Scientist: A lone cysteine sits among the strands and loops of this site on a DUF3085 domain-containing protein from Kosakonia.

The target is: MFGKKTFTAVCVKRLNEDEVLTLGVGDDAHDPQHFFIIGRFDEDDLAIDECIGFQSDDTAYELAAAIEAVTLSVDTLTIRLNEAAAHQAGYREYCAKISAVQNSGELKTALLELFAGSKVRLQL

The starting nanobody is: EVQLVESGGGLVQPGGSLRLSCAASGFRVYANVISWVRQAPGKGLEWIGRINVFGDTDYNPSLKSLVTISRDNSKNTLYLQMNSLRAEDTATYYCATSKGGSTDPSDMDYWGQGTTVTVSS

Backbone model:
Amino acid sequence: MFGKKTFTAVCVKRLNEDEVLTLGVGDDAHDPQHFFIIGRFDEDDLAIDECIGFQSDDTAYELAAAIEAVTLSVDTLTIRLNEAAAHQAGYREYCAKISAVQNSGELKTALLELFAGSKVRLQL
Amino acid sequence: EVQLVESGGGLVQPGGSLRLSCAASGFRVYANVISWVRQAPGKGLEWIGRINVFGDTDYNPSLKSLVTISRDNSKNTLYLQMNSLRAEDTATYYCATSKGGSTDPSDMDYWGQGTTVTVSS
Repeated sequence: MFGKKTFTAVCVKRLNEDEVLTLGVGDDAHDPQHFFIIGRFDEDDLAIDECIGFQSDDTAYELAAAIEAVTLSVDTLTIRLNEAAAHQAGYREYCAKISAVQNSGELKTALLELFAGSKVRLQL
Repeated sequence: EVQLVESGGGLVQPGGSLRLSCAASGFRVYANVISWVRQAPGKGLEWIGRINVFGDTDYNPSLKSLVTISRDNSKNTLYLQMNSLRAEDTATYYCATSKGGSTDPSDMDYWGQGTTVTVSS
């Protein structure tokens, strides 16, 4: 039912703006056709995972608490969605090929910061 | 549900400045392409500029020196700063989303109701 979406990333952008952490991964720096954004904004009244959102080119809006696992290897970044989020996105996993990304060395640190205290399984 | 609400319009004297706001709900401004578009009375829609999914701004070249787009991600709000306003800047100002990189207003998916700016002495 739920498949895997694979694309070649040329852009990884990490931002901290107004206490909102974001990590964007896309196939173009200006007008990506395929991308995902993971955002985190901590709020006192919310569980940590509810403060972490996932959006891609396949979703109409950000999906809170959507991510089940993240795997970072030497040449791929894989985001595995939980079942509810996969129904909305149409995919169980997003696999970004990152071997062409110049700043991919920052990914481990960014992911550790984004998912600090989270239940999401990280394999970095 | 996606919703965009513009505010901050009003009457302003020539040479004045004004900051418009676009409060978003149902989606995050940091994960979407959002444009400012205006329509002067009796005229067509004119694209002003946008912020892309990576936070970079791009402007209509004819307006670039007069406007600045910014955002506050914690308030889920987009801003349009306008300076040195003239009578021809009188218009209804809208924020609107698109999934692609199009600057053509006919390609935009969700629109706010607009906020009206009148530049008059």

Colleague: All the structures and changes in binding here are computed, and none is measured.

Scientist: What does Y30Q/N32D do? In CDR1, Y30 lies against target V20, T22, I37 and G39 and hydrogen-bonds to E62, while N32 hydrogen-bonds to target Q55.

Colleague: The variant ranks far lower, with no reliable pose. Losing the ring or adding a charge could be responsible.

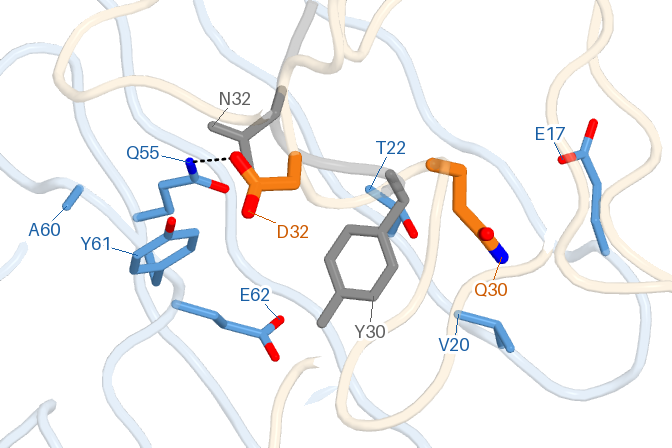
Y30Q/N32D near target V20, T22, Q55 and E62, with old side chains gray, new ones orange and target residues blue. Each close-up shows one of several predicted models, with close polar atoms joined by dashes; only those that persist from model to model count as bonds in the text.

Scientist: And V53W/G101M? V53 in CDR2 touches target F35, and G101 in CDR3 grazes target D31.

Colleague: Predicted binding is about unchanged. Tryptophan adds target P32 and I37, and methionine meets target H30 and D31, but the extra contact brings no evident benefit. The starting design remains the baseline.

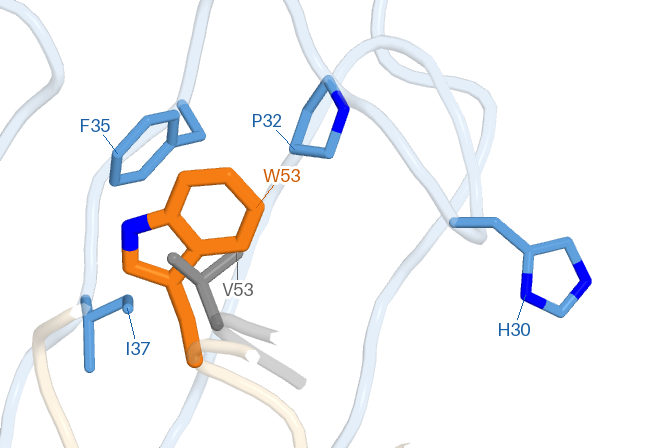
V53W beside target P32, F35 and I37.

Scientist: What about F27R, where the CDR1 phenylalanine rests on target Y61?

Colleague: It is predicted to bind worse. Arginine still touches Y61 and hydrogen-bonds to the target's A60 backbone, which may not repay the lost aromatic pairing.

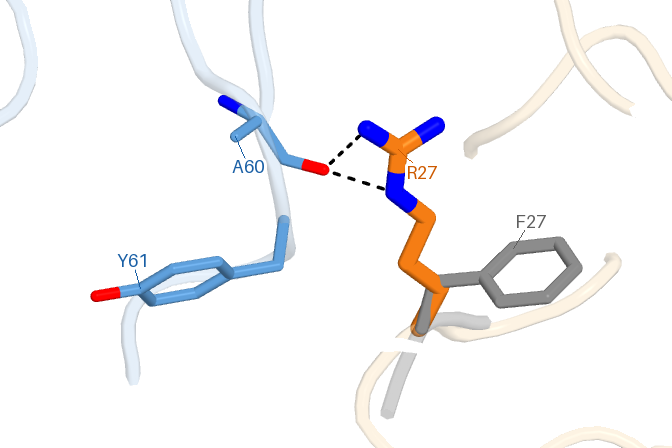
F27R beside target A60 and Y61.

Scientist: Y30R puts a positive charge where tyrosine bonds to target E62. What happens?

Colleague: That is a predicted loss, and the pose is uncertain. A possible salt bridge seems a poor substitute for a ring covering the target's strands.

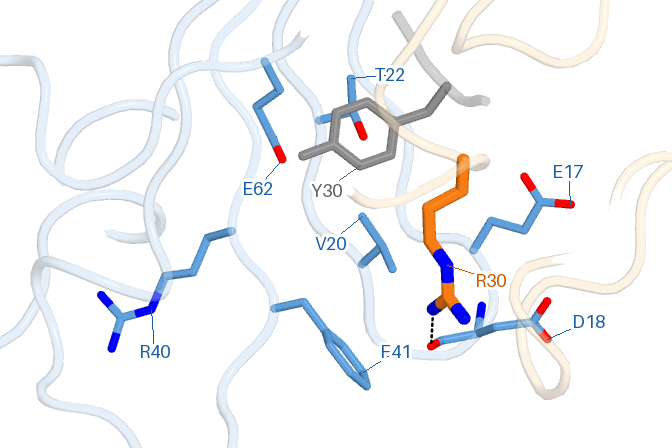
Y30R near target V20, T22 and E62.

Scientist: How does D56W/G100K fare? D56 in CDR2 forms a salt bridge with target K13, while G100 in CDR3 has no stable contact.

Colleague: It ranks higher and becomes the baseline. W56 gives up the bridge and lies against target H30, K100 brushes target D31 and Q33, and binder N52 gains a hydrogen bond to the target's A29 backbone. A closer fit to this loop may explain it, though neither mutation can be credited alone.

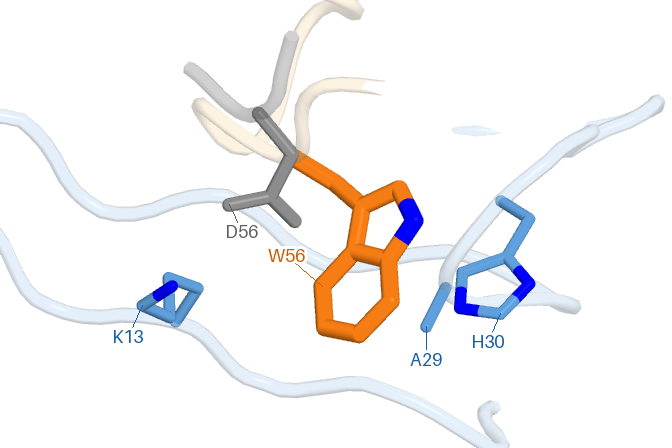
D56W beside target K13, A29 and H30.

Scientist: Suppose Y30K replaces the ring over target V20 and T22 with lysine.

Colleague: By the model, it is far less likely to bind. No dependable pose emerges, but lysine presumably lacks the flat surface this patch takes.

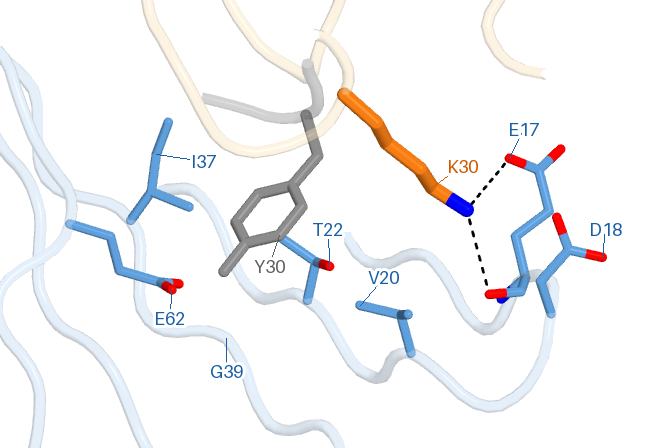
Y30K near target V20, T22, I37 and E62.

Scientist: And Y30R/V53L? Y30 covers that same patch, and V53 now touches target F35 and I37.

Colleague: The predicted effect is strongly negative, with the binder's placement unresolved. Arginine is the likelier cause, given its earlier result alone, but leucine's share is unknown.

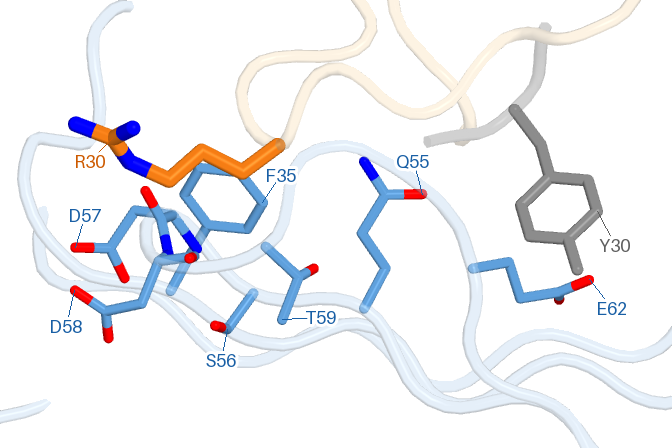
Y30R, overlaid on the earlier design's pose, with target F35, Q55 and E62.

Scientist: What does G26P do in CDR1, where glycine only skims target Y61?

Colleague: It ranks about level, so the baseline stays. Proline sits more fully against Y61, but that contact appears to matter little.

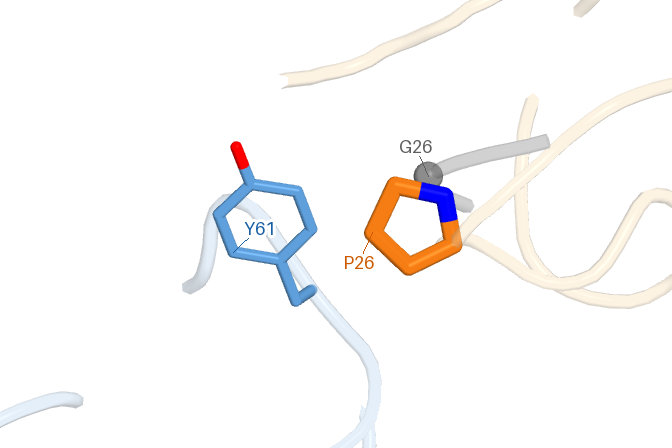
G26P beside target Y61.

Scientist: Take F54H/K99I. F54 in CDR2 nestles among target C11, K13, G24, V25, G26, A29, P32 and I37. K99 in CDR3 has no lasting contact.

Colleague: It is predicted to bind far worse, without a trustworthy pose. Polar histidine probably suits this largely nonpolar pocket poorly, although K99I could contribute.

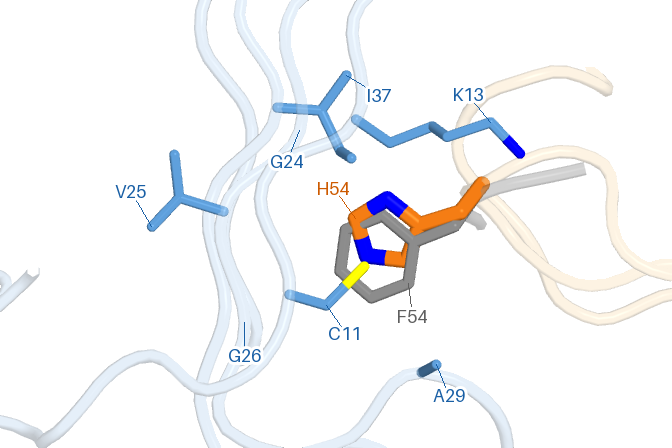
F54H, overlaid on the earlier design's pose, among target C11, K13, G24 and I37.

Scientist: What about V53W by itself, replacing the valine against target F35 and I37?

Colleague: This ranks lower. Tryptophan again reaches target P32 as well, so its bulk may fit awkwardly. The earlier neutral result involves both G101M and another baseline, and either could account for the difference.

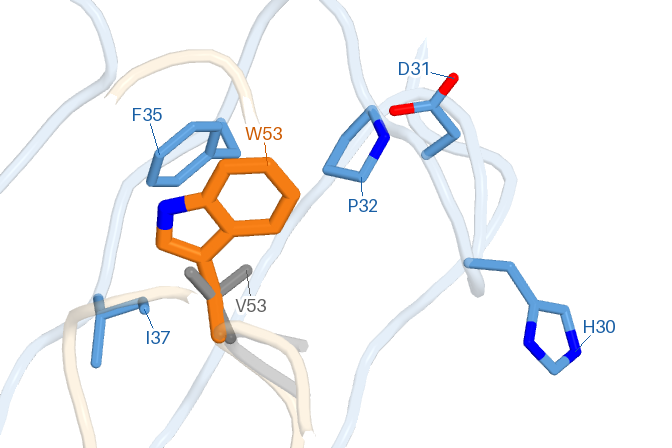
V53W near target P32, F35 and I37.

Scientist: F54L keeps a hydrophobic residue in the pocket around target C11. How does it do?

Colleague: It gives a large predicted loss. Leucine touches target C11, K13 and G24, with a backbone hydrogen bond to K13, but misses the rest of the pocket. Binder W56 picks up K13, while Y30 loses target T22. Hydrophobicity without the ring's size and shape seems insufficient.

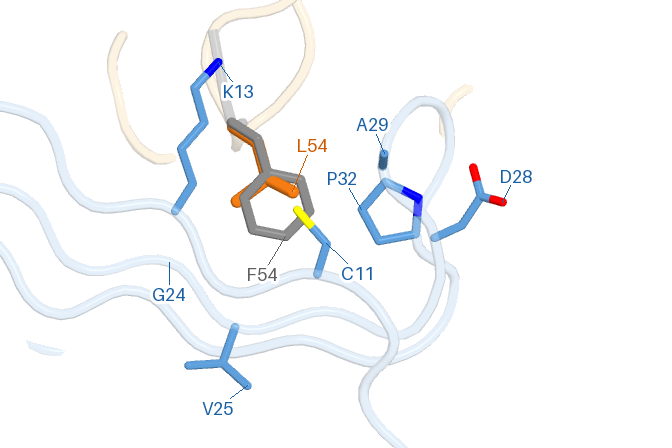
F54L among target C11, K13, G24 and P32.

Scientist: And W56L, at the tryptophan lying on target H30?

Colleague: The predicted effect is positive, and this becomes the baseline. Leucine touches both target A29 and H30, and binder R50 gains a hydrogen bond to H30's backbone. A smaller nonpolar side chain may let CDR2 settle against the loop.

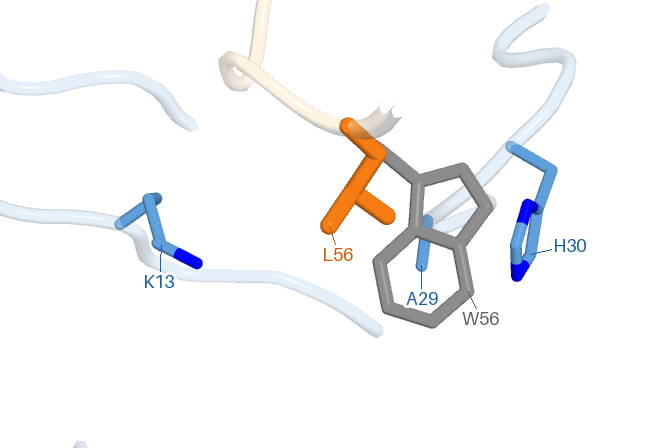
W56L beside target K13, A29 and H30.

Scientist: Y30F removes just the hydroxyl that bonds to target E62. What follows?

Colleague: The variant is predicted to bind worse. The ring still touches target V20, T22, G39 and E62, but the hydrogen bond and I37 contact disappear, as does binder N32's bond to target Q55. The hydroxyl probably helps position CDR1.

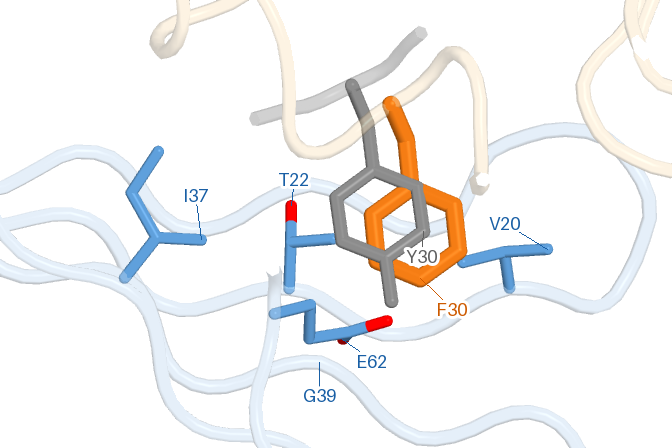
Y30F beside target V20, T22, G39 and E62.

Scientist: How about R28G/V53Y? R28 in CDR1 has a salt bridge to target E62, and V53 meets target F35 and I37.

Colleague: Binding is less likely, by the model. Glycine hardly reaches E62, tyrosine adds target P32, and binder V2 meets target Y61. The lost bridge, another bulky ring at 53, or both could be the cost.

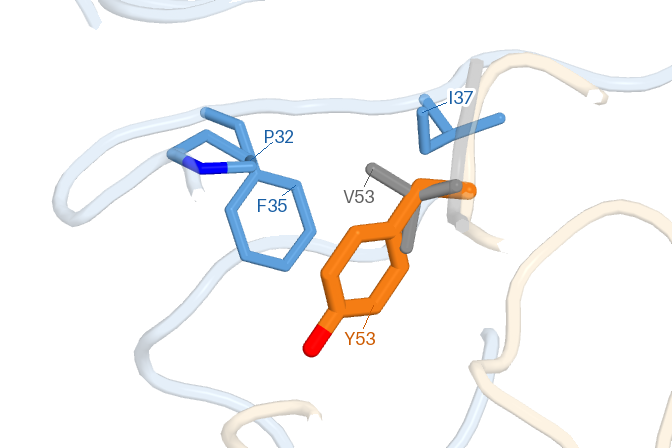
V53Y beside target P32, F35 and I37.

Scientist: V53I adds one carbon to that valine against target F35 and I37. What is the result?

Colleague: A predicted gain, carried into the baseline. Isoleucine touches only F35, binder Y30 and F54 both lose target I37, and F54 also loses target G26. The contacts don't explain this improvement.

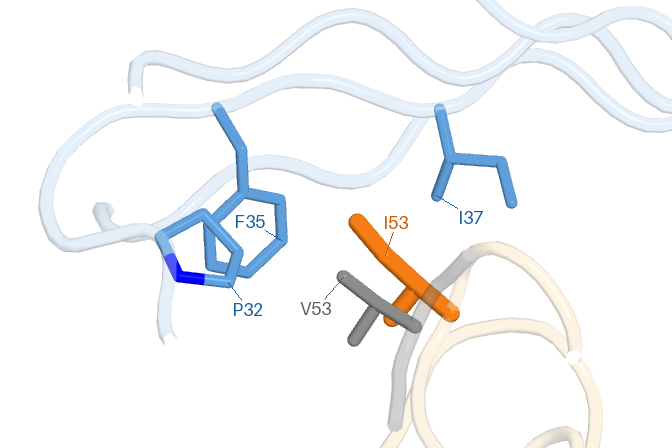
V53I beside target P32, F35 and I37.

Scientist: Y30S keeps a hydroxyl where tyrosine covers target V20, T22 and G39 and bonds to E62. How does it rank?

Colleague: Far lower. Serine only grazes target V20, T22 and I37, and binder S74 loses target F41. Binder I53 gains target P32 and I37, and F54 a backbone bond to target K13. The hydroxyl apparently needs the ring to carry it to E62 and cover the strands.

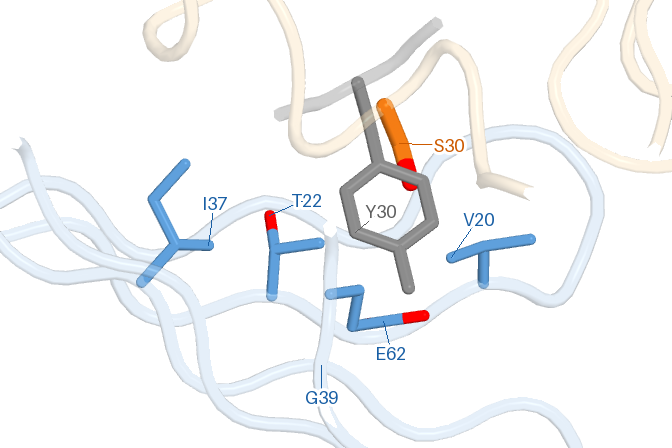
Y30S near target V20, T22, I37 and E62.

Scientist: And F54L on this baseline, where the ring contacts target C11, K13, G24, V25, A29 and P32?

Colleague: Again it is predicted to bind far worse. Leucine loses V25 and P32, though binder Y30 regains target I37. The pocket is probably left underfilled.

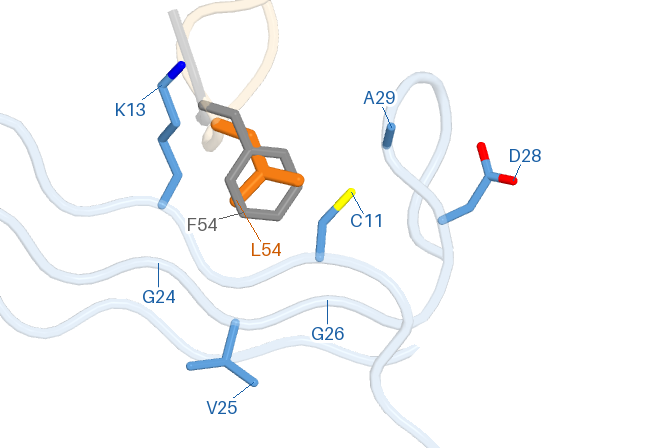
F54L among target C11, K13, G24 and A29.

Scientist: Which design comes out best overall?

Colleague: The one carrying V53I/D56L/G100K. It ranks far higher than the start, and its interface is confidently predicted.

Its sequence is: EVQLVESGGGLVQPGGSLRLSCAASGFRVYANVISWVRQAPGKGLEWIGRINIFGLTDYNPSLKSLVTISRDNSKNTLYLQMNSLRAEDTATYYCATSKKGSTDPSDMDYWGQGTTVTVSS

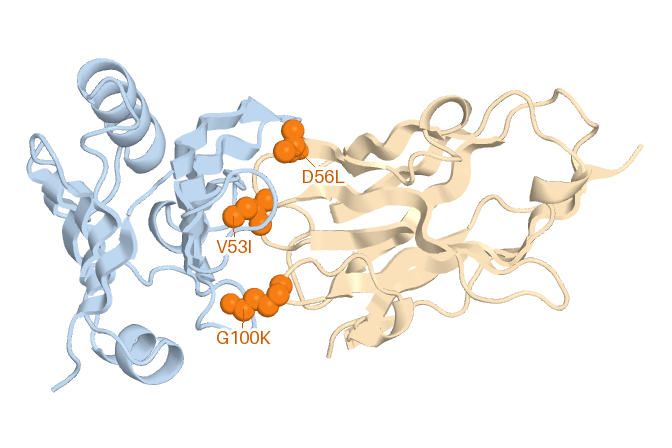
The whole final complex, with the target pale blue, the binder pale orange and the side chains of V53I/D56L/G100K as orange spheres.

Scientist: So what does this target want from a binder?

Colleague: The predictions favor two aromatic anchors. One is tyrosine at binder position 30, with its ring over target V20 and T22 and its hydroxyl bonded to E62. The other is phenylalanine at 54, filling the pocket around target C11. Beside that, they favor medium-sized aliphatic side chains: isoleucine at 53 against target F35, and leucine at 56 against target H30. Binder K100 is carried along, with no separate evidence of benefit.

Polar contacts surround these in the model. Binder R28 pairs with target E62, N32 with target Q55, and N52 and D58 with the target loop around H30. Framework residues R71 to S74 meet target E17, D18, V20 and F41, though no variant tests them.

The predictions argue against charged or smaller residues at 30, leucine and probably histidine at 54, arginine at 27, and large rings at 53. Extra contact alone is a poor guide to better predicted binding.